The starting design is a 78-residue helical minibinder set against a bacterial heat shock protein 15 homolog.

Target sequence: MNATLPDTDRARLDQWLWAARWFKTRALAAEACERGRVHVNDAPAKPAKALRIGDSVDLQIERGRFRVEVLALGTQRKSASLSQALYRETEASRLAREQAAELRRLSPEPEATRHGRPTKQQRRALQRLRDGA

Starting design: MSRRKRIYRTMLRLYYAGALDAEIFAAVARRFGISEKRAARIYEKYDEIFFGEKYPTYYDALKAIDALEDEEDEDDDQ

Structure prediction before any mutation:
Amino acid sequence: MNATLPDTDRARLDQWLWAARWFKTRALAAEACERGRVHVNDAPAKPAKALRIGDSVDLQIERGRFRVEVLALGTQRKSASLSQALYRETEASRLAREQAAELRRLSPEPEATRHGRPTKQQRRALQRLRDGA
Amino acid sequence: MSRRKRIYRTMLRLYYAGALDAEIFAAVARRFGISEKRAARIYEKYDEIFFGEKYPTYYDALKAIDALEDEEDEDDDQ
């Protein structure tokens, strides 16, 4: 057994999710795992799950649902370009996101109010108050 | 609004719509006539806006973008 283990041989699920930029913090990644929002190879996975290259990771997160294949076992959060090399989204996952986006465009709900964004009218009123004072 | 701020606002909108980073870079590169590599560098310069705890909501990040002091506009013509 080697005295030194390479970082690329081991990846905790929560660290990998954070390194791949799926979550803002490792604590959020671990919480998502504990809440069952992350599956590895179609089974719920704990934060400490040891990932392997080729594993399938299914994510149900606020910005959407994604299914990705693990390409590398990085556990350090690096640039967005380098983090993209850690995974590849499946074609089925990409197509599902496009279909969901199409259905949202057919919905009567305005996209502009999502995430608490003020409407154009509300913004204009606030600007007048600031400028008028 | 500066071109740089329009780029950041577009990236933010795409991010919260669920676009992956590579999709954001491609879309921004096409819309603003810049390389994908340059879109990636612009995105990464303000990583805390997109991924930090300091700006946890779309609205917080948008306000931070609007408050940015613009750098020189030498390469707007690209």

Every structure and effect here comes from a prediction model, so real binding may differ. The binder's L20 rests against target W22, F66 and E89, while the neighboring backbone at G18 and A19 hydrogen-bonds to target R97 and R63. Binder Y15 lies against R63, and F25 and E44 sit by target A80. Binder E23 and D47 form salt bridges with target R97 and R21, respectively.

The first step, E to D at position 44, is predicted to be tolerated, with no real change. The shorter acid in helix 3 keeps its hydrogen bond to the target's A80 backbone and trades packing on A80 for a salt bridge with target R21. The starting design remains the baseline.

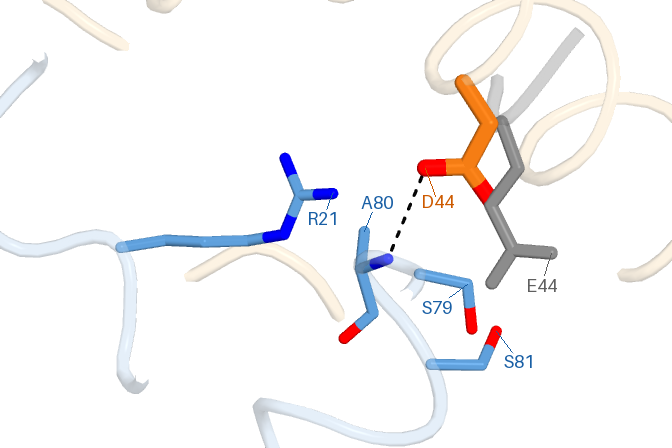
E to D at 44 near target R21, S79, A80 and S81, with the old side chain gray, the new one orange and target residues blue. These views use one predicted model apiece and draw its polar contacts as dashes; the discussion ignores those that don't recur across predictions.

Combining R to W at position 9, G to I at 18 and E to Q at 23 is predicted to be damaging, and no reliable pose emerges. R9 has no lasting contact, but G18 and E23 both engage target R97. A branched residue may strain the loop, and glutamine cannot form a salt bridge, though neither is tested alone.

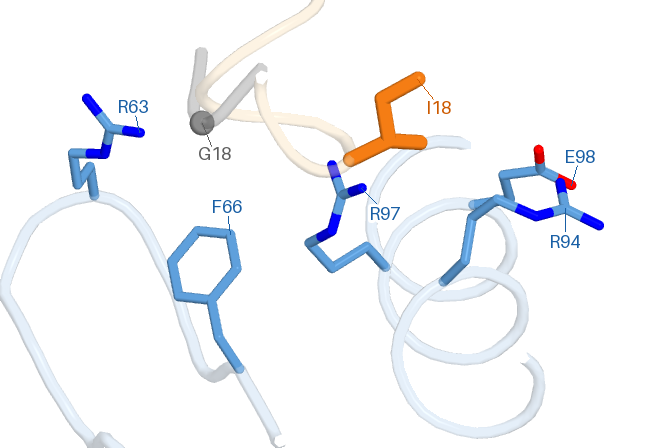
G to I at 18, overlaid on the earlier pose, near target R63, F66 and R97.

Y to I at position 15 with E to L at 53 is also expected to be damaging. The model cannot place this variant confidently. Since E53 has no steady partner, losing the ring against target R63 is the likelier cause.

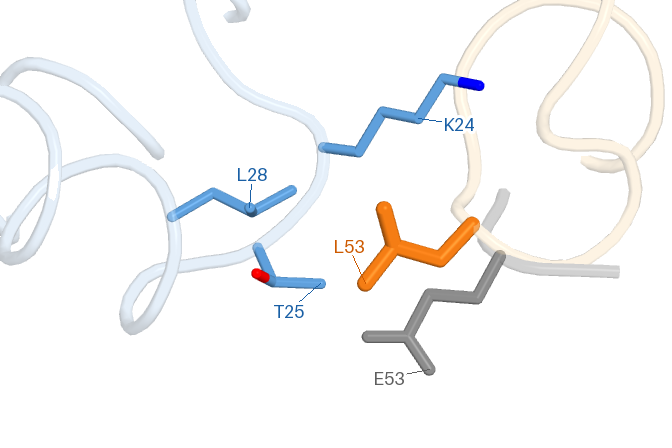
E to L at 53, overlaid on the earlier pose, near target K24, T25 and L28.

Next come A to G at position 17, D to P at 21 and A to K at 40, together predicted to be strongly advantageous. The binder shifts, the G17 backbone hydrogen-bonds to target R104, and P21 packs against target A80 and Q84, which the aspartate only grazed. K40 hardly reaches target S81. Binder Y15, Y16 and E48 gain polar contacts with target R63, K24 and R21, respectively. Proline often suits the start of a helix, but the credit belongs to the trio, which enters the baseline.

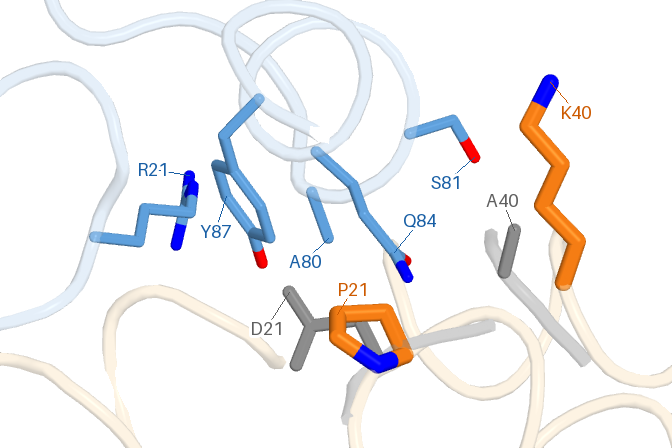
D to P at 21 and A to K at 40, near target A80, S81 and Q84.

Changing P to I at position 21 is predicted to be damaging. Isoleucine still packs on target A80 and Q84, but the pose moves, breaking the Y15 backbone bond to target R63 and an E48 salt bridge to target R77. Proline's value may lie in shaping the start of helix 2, so it stays.

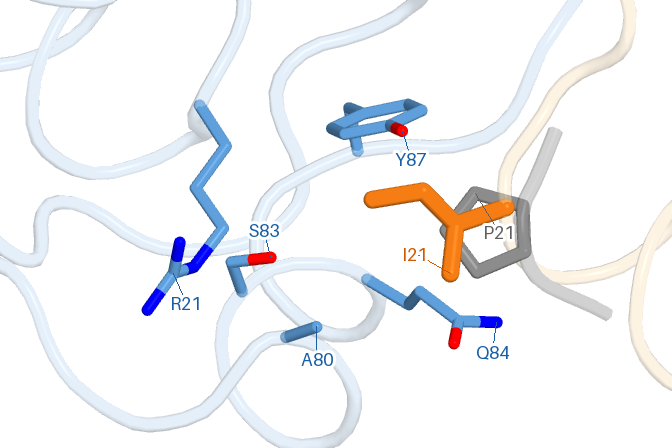
P to I at 21, near target A80, Q84 and Y87.

G to T at position 52 comes out as advantageous in the prediction. Either residue only brushes target K24, so direct contact does not explain it. Elsewhere, binder Y15 gains a hydrogen bond to target R63, E44 packs on A80 and F51 on target R21, while P21 leaves A80 and E48 loses its salt bridges. Threonine may steady this loop, and it joins the baseline.

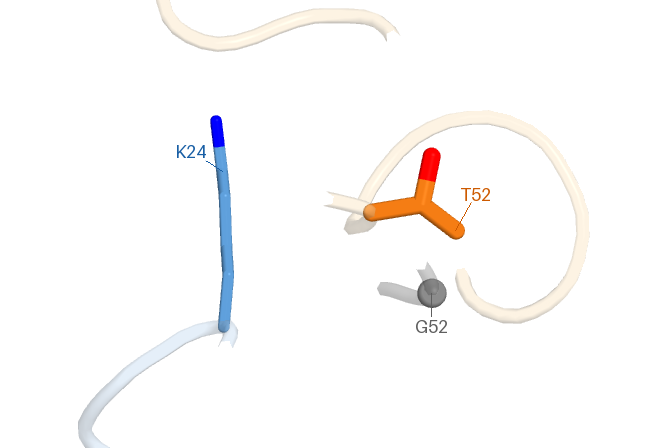
G to T at 52, beside target K24.

A step with P to E at position 21, F to L at 51 and K to R at 63 is predicted to be severely damaging. The new glutamate pairs with target R21, but the pose shifts and leucine loses the ring's packing on target F23 and K24. Binder Y15 also loses a hydrogen bond to target R63, and L20 leaves E89. Binder position 63 has no steady contact either way, which points toward the other two substitutions.

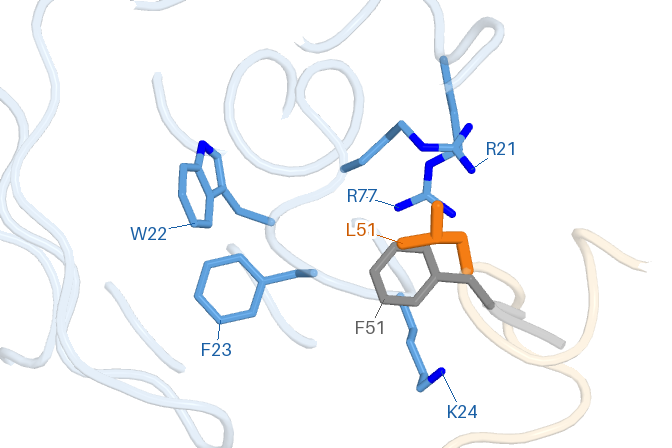
F to L at 51, near target R21, F23, K24 and R77.

The model expects heavy damage from K to M at position 40 plus Y to L at 58. Methionine packs on target S81 as lysine does, and position 58 makes no lasting contact. Even so, backbone bonds from binder Y15 to target R63 and from P56 to target K24 disappear. The local contacts offer no explanation.

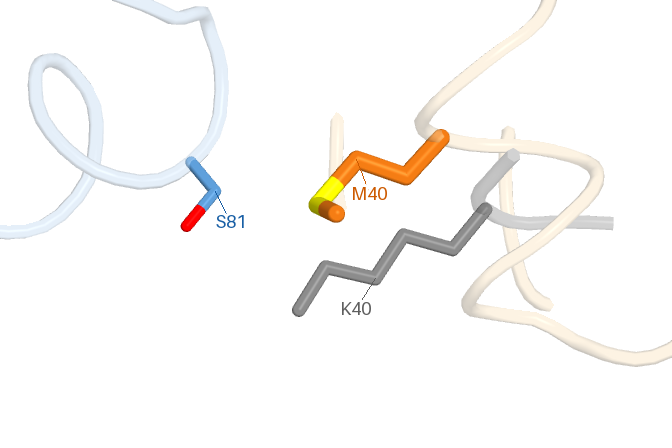
K to M at 40, beside target S81.

Pairing F to Y at position 25 with E to D at 44 is predicted to be advantageous. The phenylalanine scarcely touches the target, whereas tyrosine packs on and hydrogen-bonds to target Q84. D44 keeps the hydrogen bonds to target A80 and S81. Binder Y16 gains a backbone bond to target H115, while A22 loses one to Q84. The aspartate's earlier neutrality hints that the hydroxyl matters more, but that was a different baseline. Both are carried forward.

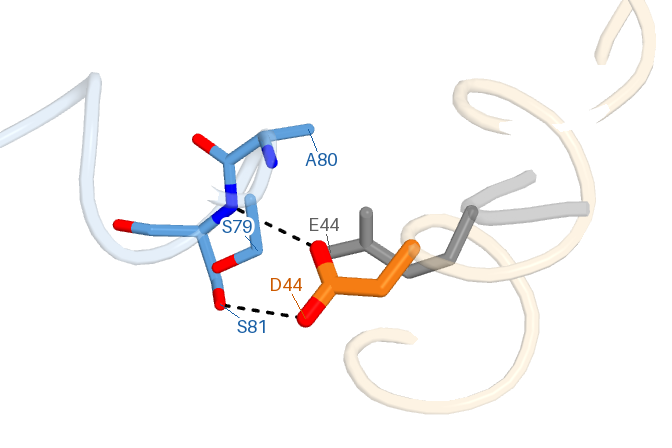
E to D at 44, near target S79, A80 and S81.

With D to E at position 60, the prediction is essentially unchanged. Neither acid in helix 4 holds a target contact, which probably explains why the substitution is tolerated. The baseline keeps D60.

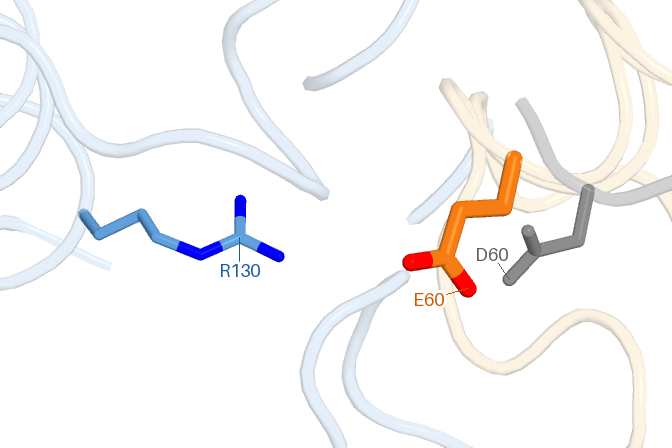
D to E at 60, with target R130.

Going from T back to G at position 52 is predicted to be very damaging. Contact with target K24 stays marginal, yet the Y16 backbone bond to target H115 is lost. This again suggests that threonine acts indirectly, through loop shape.

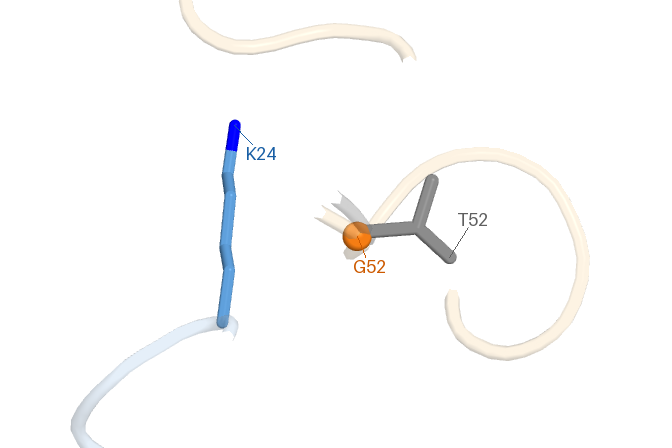
T to G at 52 beside target K24, with the old binder overlaid on the new pose.

L to D at position 20 together with E to P at 23 is expected to do severe damage, and leaves no trustworthy pose. Aspartate would put a charge against target W22 and F66, close to acidic E89. Proline removes the salt bridge to target R97 and may distort helix 2. Either could be enough.

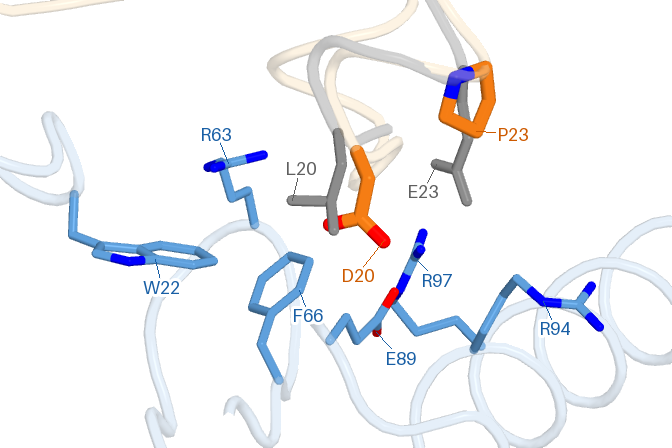
L to D at 20 and E to P at 23, overlaid on the earlier pose, near target W22, F66, E89 and R97.

For Y to Q at position 15, G to E at 18 and Y to L at 43, the prediction is strongly damaging. The placement becomes uncertain. The step removes rings that lie on target R63 and A80 and replaces the glycine bonded to R97, so the blame cannot be divided.

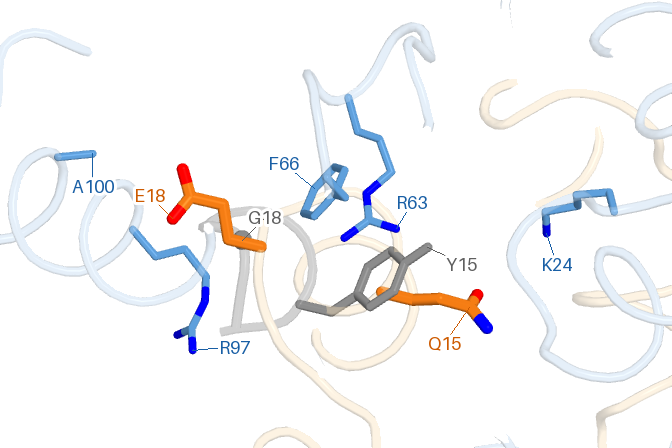
G to E at 18 and Y to Q at 15, near target R63, F66 and R97.

P to E at position 21 with E to N at 53 is likewise predicted to be highly damaging, with no dependable pose. In the baseline, P21 packs on target Q84 and E53 on target T25. Losing proline is a plausible cause, given the isoleucine result.

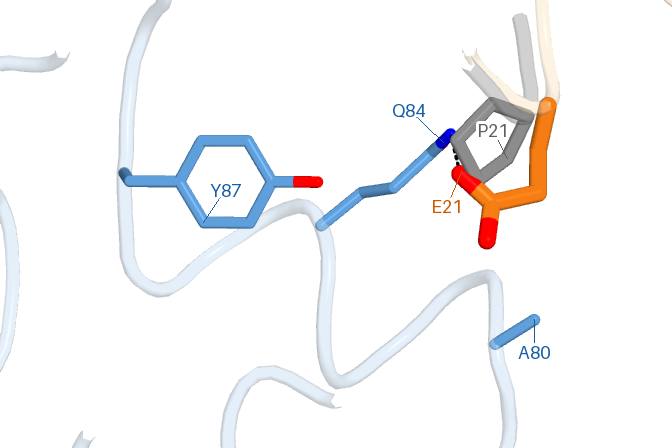
P to E at 21, near target A80, Q84 and Y87.

Substituting Y to N at position 15, A to E at 22 and T to V at 52 is expected to be badly damaging. Again the model finds no convincing placement. A22 and T52 only skim target Q84 and K24, so the clearest loss is the tyrosine's packing and hydrogen bonding with target R63, although it is not isolated.

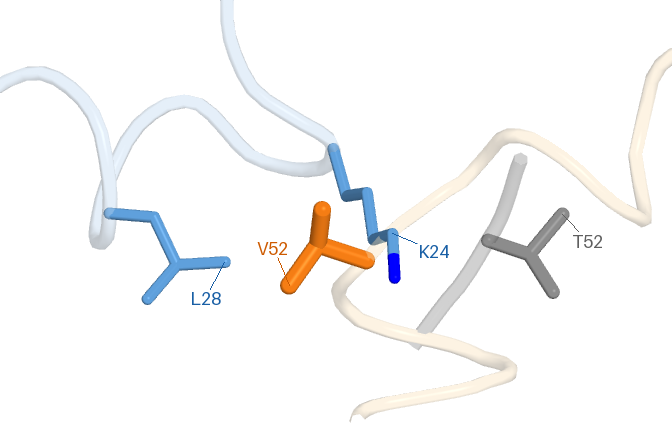
T to V at 52, overlaid on the earlier pose, near target K24 and L28.

F to M at position 51 with T to G at 52 is predicted to be damaging. Phenylalanine packs across target R21, F23, K24 and R77, while methionine only grazes the latter two. Hydrogen bonds from binder Y25 to target Q84 and from P56 to K24 go, although A22 regains its bond to Q84. Glycine alone does more harm, so methionine cannot simply be blamed. The baseline stands.

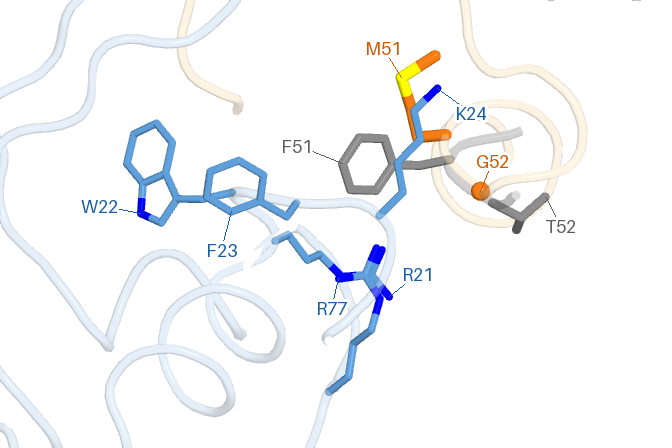
F to M at 51 and T to G at 52, near target R21, F23, K24 and R77.

The best design overall carries G17, P21, Y25, K40, D44 and T52. It is predicted to be far better than the start, with a confidently modelled interface.

Final design: MSRRKRIYRTMLRLYYGGALPAEIYAAVARRFGISEKRAKRIYDKYDEIFFTEKYPTYYDALKAIDALEDEEDEDDDQ

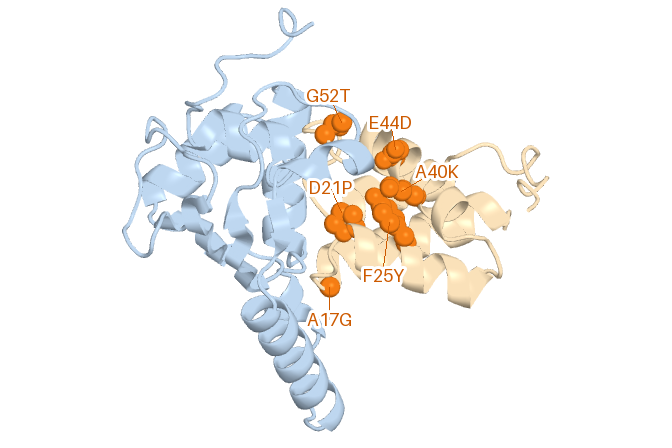
The final complex, with the target pale blue, the binder pale orange and side chains that differ from the start as orange spheres.

For this target, the predictions favor a hydrophobic residue at binder position 20 against target W22 and F66, flanked by G18 and A19, whose backbone meets target R97 and R63. They favor tyrosines at 15 and 25 for target R63 and Q84, and phenylalanine at 51 across target R21, F23, K24 and R77. Acids at 23 and 47 pair with target arginines, and either acid at 44 can bond to the backbone around target A80.

The best single-substitution evidence supports P21 and T52, which probably work through shape. Avoid isoleucine at 21 and glycine at 52. Be wary too of a charge at 20 or of replacing Y15, G18 or E23, though those warnings rest on combined substitutions.